# Designing a minibinder for a Coprobacter lipocalin-like protein

How can a small protein grip a surface where greasy side chains lie among amides, charges and exposed backbone? It has to cover the nonpolar parts without stranding polar groups away from water or a hydrogen-bond partner. The strands and loops of this site, on a lipocalin-like domain-containing protein from Coprobacter, pose that problem for a 65-residue minibinder.

Target sequence: MIKKFLLLSTIILTLLFSGCNKDNENLIRGKWQLRHIDMPNNSQISTDSVFYSFQLNIFELATLVRGNDFSAEKANGIYSIKTDSIFMTITPSFMSTALKSPYYGWHTAEKNFAIKKLDHSALILSCNDTIYTFRKF

Starting binder: LKIELPFKGEDDIEVLKVKSYVFYVTRKSVKFYDKKDKDKMEISLKLDDPEELRKVVEKMIEQIL

In silico complex, binder last:
């Protein structure tokens, strides 16, 4: 009797932990608006024109380009999400566009983030002590 | 998982339907959406190498299955 309860409790606890990666994949799905970039030197950049979208290992970066016309510069790539991190790589066909775009901190095709917060409404990512704060769009 | 994409011409589009997802695949691009998504968010990817693109689409489908 007691051994059956311990086994059941272990299985339930294992299922909860095993769901963390799956939860992140479900939570990251969708469109996120970048709101703030906080740099280690206490500088902050605020924006409302940058969007990260995620679905099925494919991401899209979009920046609304202000001029006389509203338009978007876009770059696509592949991501991998883990319990505490996101690894992102822009595909070669968008390299020139991505590097010219003000996607704040994208100076190469690869960017690896630590996940500081991810829930249904908020995403906070960290890279090299720089903090990227998003809201669900 | 291995998917055959029998493109005959340059403009061919292969349509793949897997569960609630619809994929439109060409030699160098994929566009897809989830029919269950109220916003119908559509994401595309372009790659210069058709074989690399096929592998990416295979991984996307594996994630659905």
């Amino acid at each position: 009797m007691i051994k059956k309860f311990l086994l059941l409790s272990t299985i339930i606890l294992t299922l909860l932990f095993s769901g963390c990666n799956k939860d992140n994949e479900n939570l990251i799905r969708g469109k996120w608006q970048l709101r703030h970039i906080d740099m280690p030197n206490n500088s902050q950049i605020s924006t409302d024109s940058v969007f990260y979208s995620f679905q099925l290992n494919i991401f899209e970066l979009a920046t609304l380009v202000r001029g006389n016309d509203f338009s978007a510069e876009k770059a696509n790539g592949i991501y991998s999400i883990k319990t505490d991190s996101i690894f992102m790589t822009i595909t070669p066909s968008f390299m020139s566009t991505a590097l010219k775009s003000p996607y704040y901190g994208w100076h190469t095709a690869e960017k690896n983030f630590a996940i500081k917060k991810l829930d249904h409404s908020a995403l906070i990512l960290s890279c090299n002590d720089t903090i990227y704060t998003f809201r669900k769009f | 998982l291995k998917i055959e994409l029998p493109f005959k011409g340059e403009d061919d589009i292969e349509v793949l339907k897997v569960k609630s997802y619809v994929f439109y695949v060409t030699r160098k691009s994929v566009k897809f959406y989830d029919k269950k998504d109220k916003d119908k968010m559509e994401i595309s990817l372009k790659l210069d190498d058709p074989e690399e693109l096929r592998k990416v689409v295979e991984k996307m489908i594996e994630q659905i299955l």

Every structure here is computed, and every outcome comes from comparing modelled interfaces, with nothing measured. Each variant is made from the best design so far and compared with it, and mutations are carried forward only where stated. Residues belong to the binder unless assigned to the target.

## 1. Gln63Met

Would swapping the starting design for the Gln63Met variant improve binding?

Prediction: No, it's a lateral change. On the binder's helix, Gln63 touches target Leu56 and hydrogen-bonds to target Asn57. Methionine gives up that bond but lies against target Glu25, Leu56 and Asn57 in a shifted pose. The added packing may offset the loss.

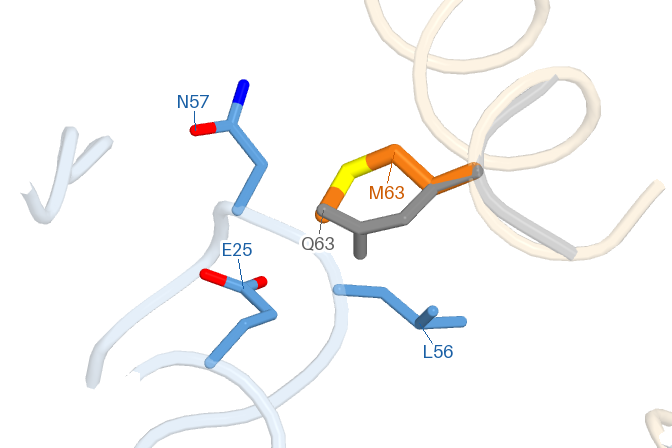
Gln63Met near target Glu25, Leu56 and Asn57, with the old binder overlaid on the new pose, the old side chain gray, the new one orange and target residues blue. Only one of the repeated predictions is pictured each time, with dashes for its possible hydrogen bonds; the description keeps to bonds found in a majority of the models.

## 2. Phe32Tyr/Ile43Trp

Does Phe32Tyr/Ile43Trp compromise binding?

Prediction: Yes, modelled binding is severely compromised. Both strand residues contact target Gln55 and Ile58, with Ile43 also reaching target Ser53 and Phe54. The variant cannot be placed reliably. Crowding by tryptophan is plausible, but the mutations are not separated.

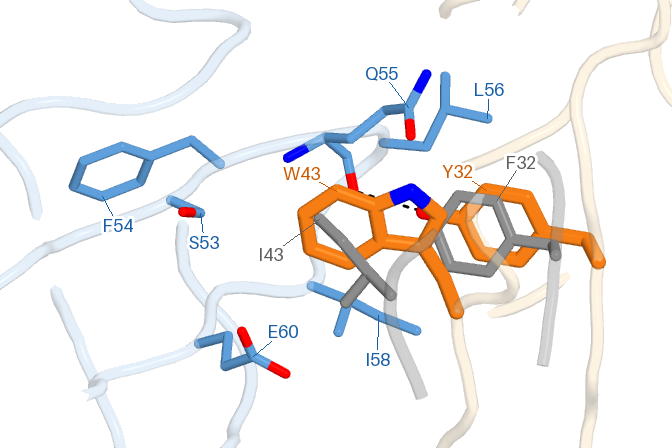
Phe32Tyr/Ile43Trp beside target Ser53, Phe54, Gln55, Leu56 and Ile58.

## 3. Ser44Trp/Gln63Leu

Does Ser44Trp/Gln63Leu tend to improve or spoil binding?

Prediction: It is expected to spoil it. On strand 4, Trp44 keeps serine's backbone hydrogen bond to target Asn76 and adds contact with target Phe94. Leu63 touches target Leu56 and Asn57 without glutamine's hydrogen bond. Methionine lost that bond harmlessly, so these contacts leave the decline unexplained.

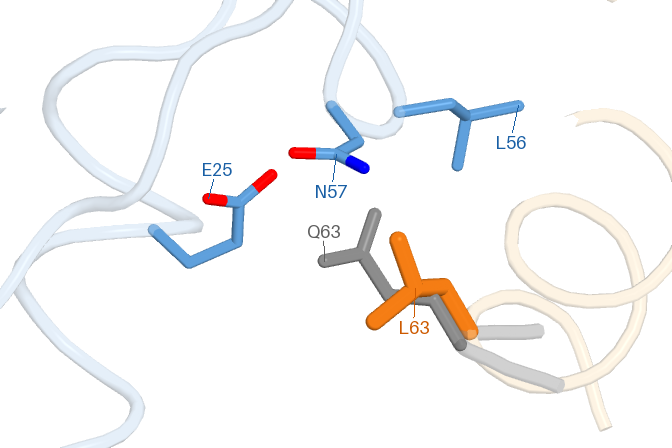
Gln63Leu beside target Glu25, Leu56 and Asn57.

## 4. Leu45Ile/Ile64Leu

Does Leu45Ile/Ile64Leu help or hurt?

Prediction: It hurts. Leu45, on strand 4, covers target Ile58, Asn76, Gly77 and Thr91, while helical Ile64 meets target Leu56. No dependable complex emerges after the exchange. Both mutations preserve size and nonpolar character, which suggests that branching matters at one or both positions.

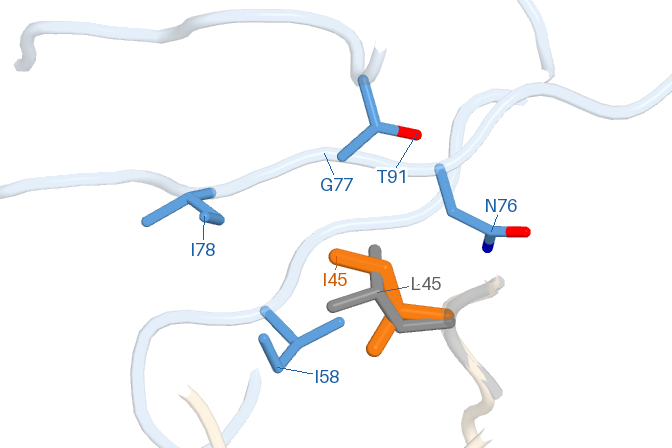
Leu45Ile overlaid on the earlier pose, near target Ile58, Asn76, Gly77 and Thr91.

## 5. Phe32Tyr/Met41Leu

Would Phe32Tyr/Met41Leu improve on the best design so far?

Prediction: No, it's a setback. Tyr32 retains the ring's contacts and hydrogen-bonds to the backbone of target Gln55. In a loop, Leu41 stays against target Gly30 but trades packing on target Gln55 for a backbone hydrogen bond. Meanwhile, Leu45 and Lys46 let go of target Thr91, which may outweigh the new bonds.

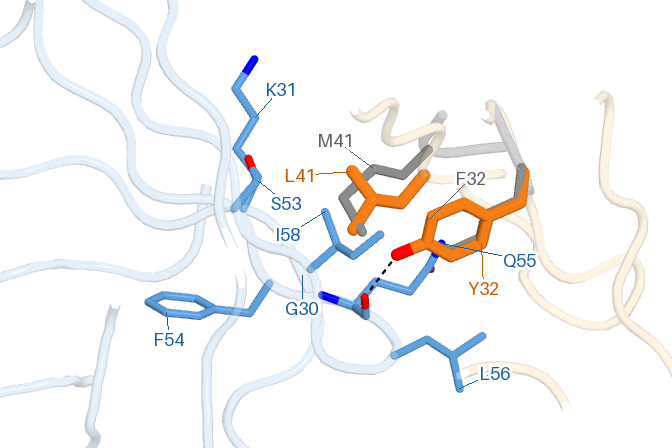
Phe32Tyr/Met41Leu beside target Gly30, Gln55, Leu56 and Ile58.

## 6. Met41Asn/Lys46Pro

Is binding compromised by Met41Asn/Lys46Pro?

Prediction: Yes, computed binding weakens. Met41 rests on target Gly30 and Gln55, whereas the shorter, polar asparagine only grazes target Lys31. On strand 4, Pro46 touches target Asn76 and Phe94 but lacks lysine's backbone hydrogen bond to target Thr91, which Leu47 also stops touching. Either mutation could be responsible.

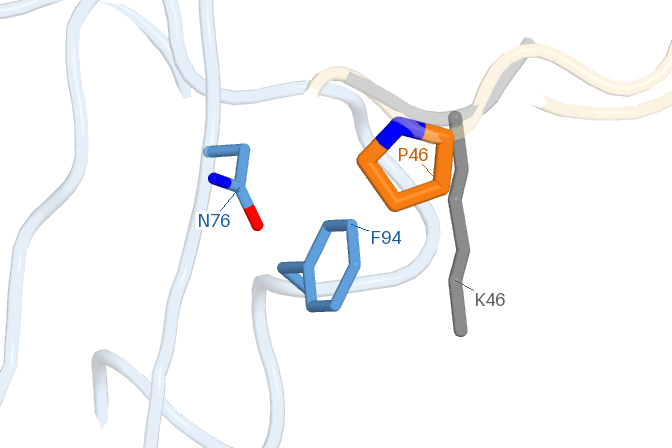
Lys46Pro near target Asn76 and Phe94, with the old binder overlaid on the new pose.

## 7. Ile43Leu/Met60Tyr

Is Ile43Leu/Met60Tyr likely to improve or spoil binding?

Prediction: It is expected to spoil it badly. Ile43 and helical Met60 both meet target Ile58, and Met60 also touches target Leu56. The variant finds no convincing placement. A rigid ring may fit poorly where flexible methionine sat, though this pair alone cannot show that.

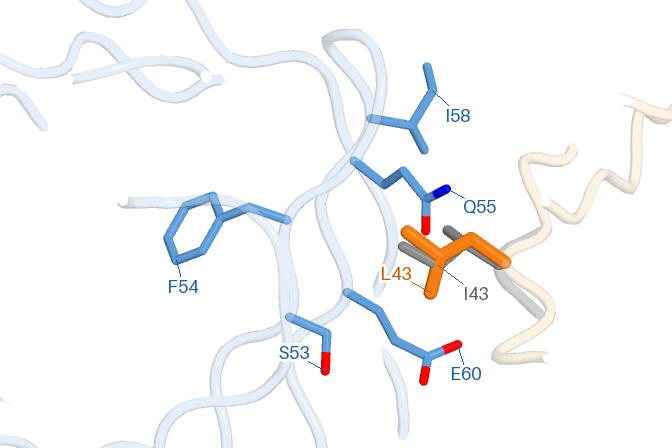
Ile43Leu overlaid on the earlier pose, near target Ser53, Phe54, Gln55 and Ile58.

## 8. Asp48Ala/Val56Ala

Does Asp48Ala/Val56Ala help or hurt?

Prediction: It hurts. Loop residue Asp48 only brushes target Ser93, and helical Val56 scarcely reaches target Ile58 and Ile78, yet with alanines the pose becomes uncertain. Such faint contacts explain little, so one or both residues may instead support the binder's fold.

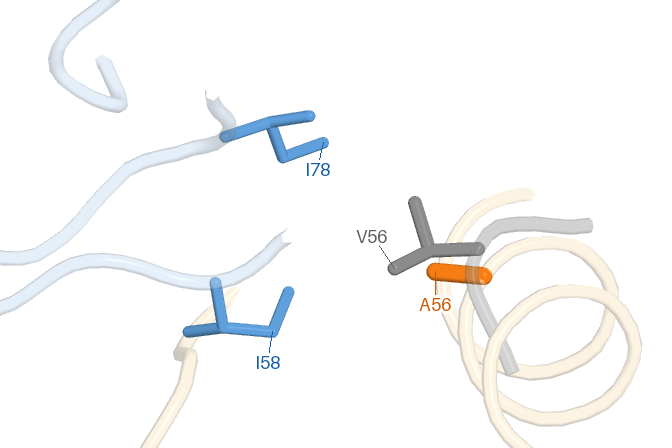
Val56Ala near target Ile58 and Ile78.

## 9. Tyr21Arg

Would switching to the Tyr21Arg variant be an improvement?

Prediction: No, it's a step back. Tyr21, on strand 2, lies against target Gln55 and Leu56. With arginine, the complex has no trustworthy arrangement. A flexible, charged chain probably covers the target's leucine less well than an aromatic ring does.

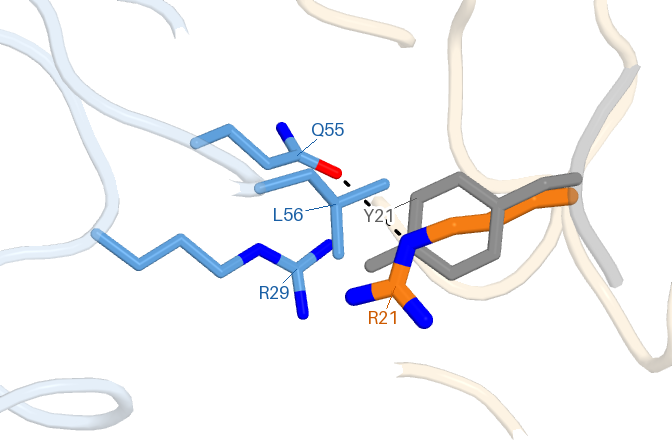
Tyr21Arg beside target Arg29, Gln55 and Leu56.

## 10. Phe32Tyr/Leu45Met

Does Phe32Tyr/Leu45Met compromise binding?

Prediction: Yes, modelled binding suffers. Phe32 and Leu45 both lean on target Ile58, and their replacements leave the binder's position unresolved. Tyrosine adds a hydroxyl that needs a partner, and methionine adds flexibility. Every variant containing Phe32Tyr has fared worse, but always alongside another mutation.

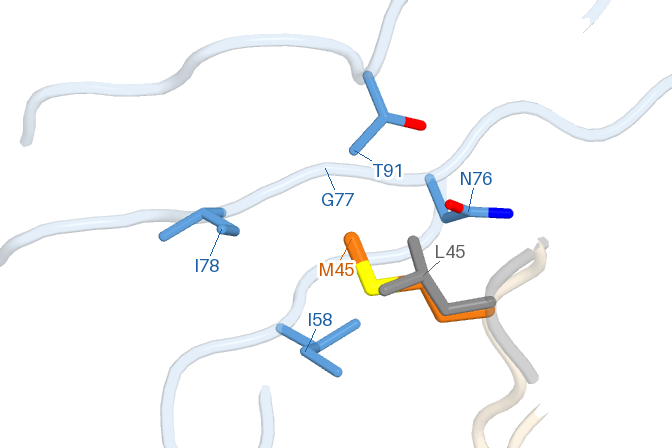
Leu45Met beside target Ile58, Asn76, Gly77, Ile78 and Thr91.

## 11. Leu47Ser

Does Leu47Ser tend to improve or spoil binding?

Prediction: It is expected to spoil it. Leu47 sits in the loop after strand 4, against target Thr91. With small, polar serine there, no reliable pose appears, suggesting that leucine's nonpolar bulk steadies this contact or the loop itself.

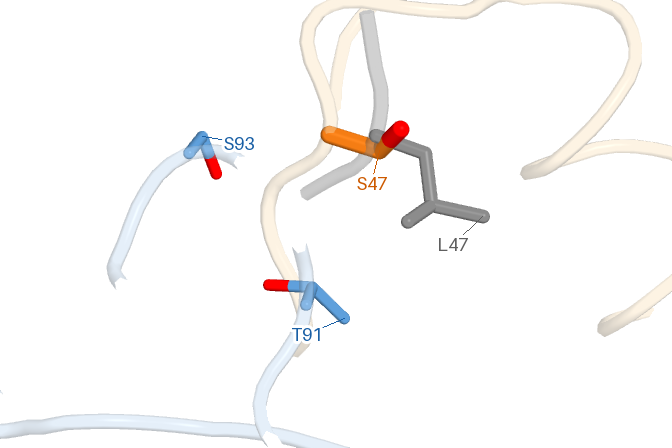
Leu47Ser near target Thr91 and Ser93.

## 12. Ser44Gln/Lys46Ser

Does Ser44Gln/Lys46Ser help or hurt?

Prediction: It helps, and both mutations are carried forward. Gln44 keeps the backbone hydrogen bond to target Asn76. Ser46 makes its own backbone bond to that residue, replacing lysine's bond to target Thr91 and contact with target Phe94. Leu45 also leaves target Thr91. Strand 4 may sit more comfortably, but neither mutation can be credited alone.

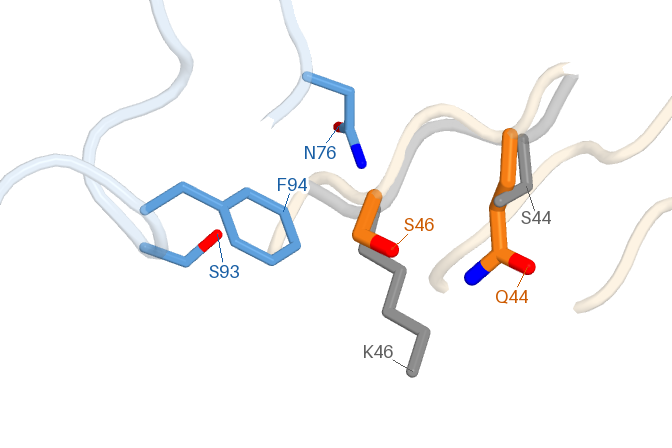
Ser44Gln/Lys46Ser beside target Asn76, Ser93 and Phe94.

## 13. Ile43Leu

Would swapping the best design so far for its Ile43Leu variant improve binding?

Prediction: Yes, the computed improvement is large, and Leu43 is kept. Leucine retains isoleucine's contacts with target Ser53, Phe54, Gln55 and Ile58 and also reaches target Glu60. Leu45 regains target Thr91, although Met41 loses a contact with target Lys31 and Ser46 its bond to target Asn76.

Moving the branch farther from the backbone apparently improves the fit. This points to Met60Tyr as the problem in variant 7, though positions 44 and 46 also differed there.

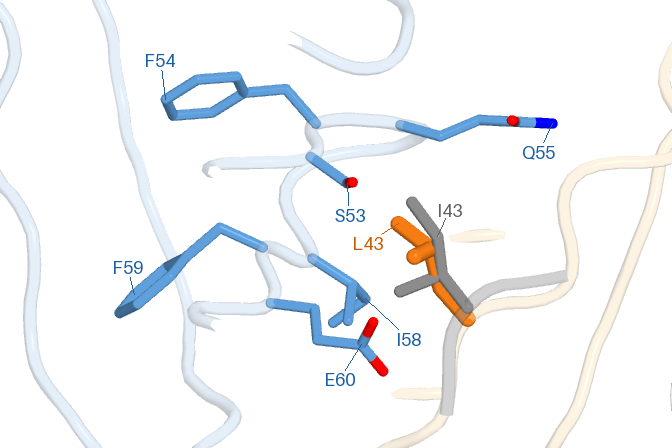
Ile43Leu among target Ser53, Phe54, Gln55, Ile58 and Glu60.

## 14. Leu43Phe

Is binding compromised by Leu43Phe?

Prediction: Yes, modelled binding falls sharply. Phenylalanine keeps leucine's partners except target Glu60. Elsewhere, packing is lost between Met41 and target Gln55, Leu45 and target Thr91, and Gln63 and target Leu56. Tyr21 gains a hydrogen bond to target Gln55 and Met41 touches target Lys31, but the larger ring seems to unsettle the wider interface.

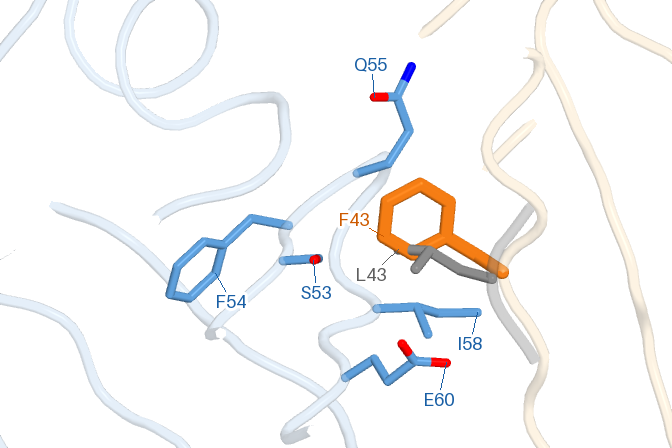
Leu43Phe among target Ser53, Phe54, Gln55, Ile58 and Glu60.

## 15. Tyr21Asn/Leu43Phe

Is Tyr21Asn/Leu43Phe likely to improve or spoil binding?

Prediction: It is expected to spoil it severely. Asn21 hardly reaches target Gln55 and Leu56, which tyrosine covered. Phe43 loses target Ile58 and Glu60, and Met41 slips off target Gln55. Leu43Phe is very damaging alone, so asparagine's share is unclear.

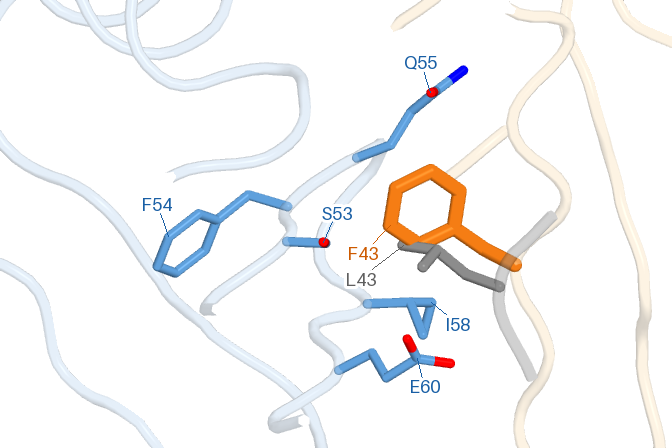
Leu43Phe in the paired variant, near target Ser53, Phe54, Gln55, Ile58 and Glu60.

## 16. Ser46Pro

Does Ser46Pro help or hurt?

Prediction: Neither, so serine stays. Ser46 now only skims target Thr91, Ser93 and Phe94. Proline settles against target Asn76 while Leu47 loses target Thr91, perhaps an even trade. Unlike the lysine in variant 6, this serine has no hydrogen bond to the target to forfeit.

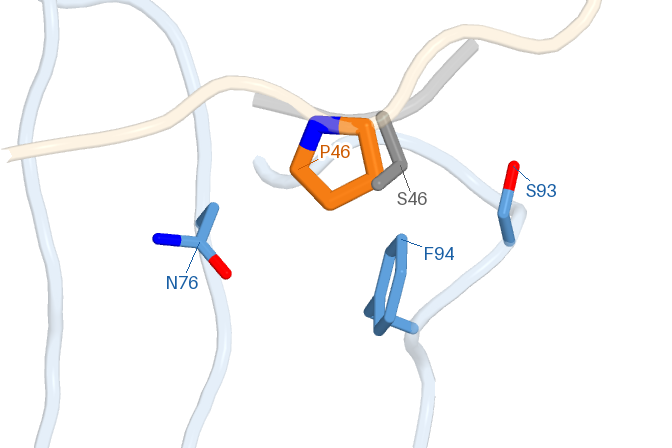
Ser46Pro near target Asn76, Ser93 and Phe94.

## 17. Phe32Arg/Leu45Arg

Would Phe32Arg/Leu45Arg improve on the best design so far?

Prediction: No, it's a major setback. Phe32 covers target Gln55, Leu56 and Ile58, and Leu45 now covers target Ile58, Gly77, Ile78 and Thr91. With arginines, no credible complex forms in the model. The likely cost is burying charge against a largely nonpolar surface.

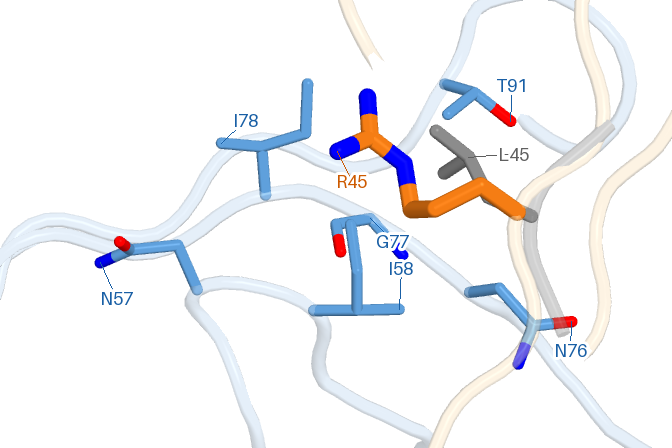
Leu45Arg overlaid on the earlier pose, near target Ile58, Gly77, Ile78 and Thr91.

## 18. Gln44Leu/Gln63Arg

Does Gln44Leu/Gln63Arg compromise binding?

Prediction: Yes, computed binding weakens. Leu44 preserves the backbone bond to target Asn76. Arg63 still hydrogen-bonds to target Asn57 and gains a salt bridge with target Glu25, but loses glutamine's packing against target Leu56 and Asn57. Water competes for surface charges, so the bridge may repay little, although Leu44 could also be at fault.

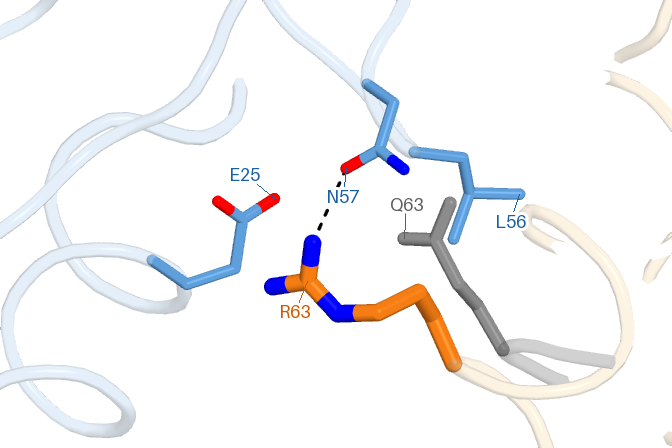
Gln63Arg beside target Glu25, Leu56 and Asn57.

## 19. Met41Phe

Does Met41Phe tend to improve or spoil binding?

Prediction: It is expected to improve it, and Phe41 is kept. The residue retains methionine's contacts with target Gly30 and Gln55, extends over target Ser53 and Phe54, and adds a backbone hydrogen bond to target Gln55. Nearby, Asp37 gains a salt bridge with target Arg29. This loop apparently has room for a broad ring that position 43 accommodates poorly.

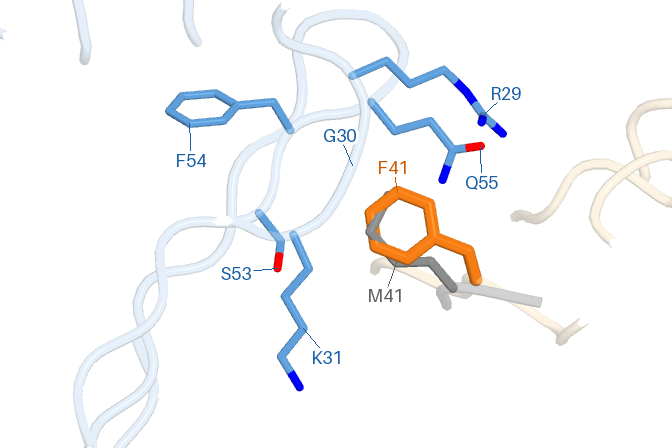
Met41Phe beside target Arg29, Gly30, Ser53, Phe54 and Gln55.

## The resulting design

The best design overall carries Met41Phe/Ile43Leu/Ser44Gln/Lys46Ser. It is predicted to bind far better than the start, and its interface is modelled with confidence.

Final binder: LKIELPFKGEDDIEVLKVKSYVFYVTRKSVKFYDKKDKDKFELQLSLDDPEELRKVVEKMIEQIL

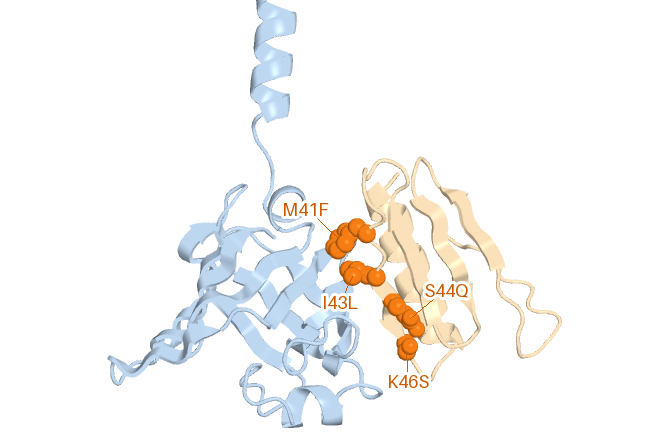
The whole final complex, with the target pale blue, the binder pale orange and side chains that differ from the start as orange spheres.

## What does this target want from a binder?

The predictions favor closely fitted nonpolar cover over the target's Ser53 to Ile58 stretch. The clearest preferences are leucine at binder position 43 and phenylalanine at 41, each supported by a single mutation. Aromatic Tyr21, Phe23 and Phe32 join Met60, Gln63 and Ile64 around target Leu56, with methionine serving about as well at 63. Leu45 extends the cover from target Ile58 to target Ile78, and Leu47 rests on target Thr91.

Polar contacts complete the favored interface. Gln44 and Ser46, beneficial as a pair, make backbone hydrogen bonds to target Asn76 and Thr91 respectively in the final model, while Tyr21 and Asp37 engage target Arg29.

The predictions argue against an aromatic ring at 43, arginine at 21 and serine at 47. Paired mutations warn, less specifically, against charge at 32 and 45, reshaping Leu45, and tyrosine at 32 or 60. They also discourage giving up existing packing for an extra hydrogen bond or salt bridge.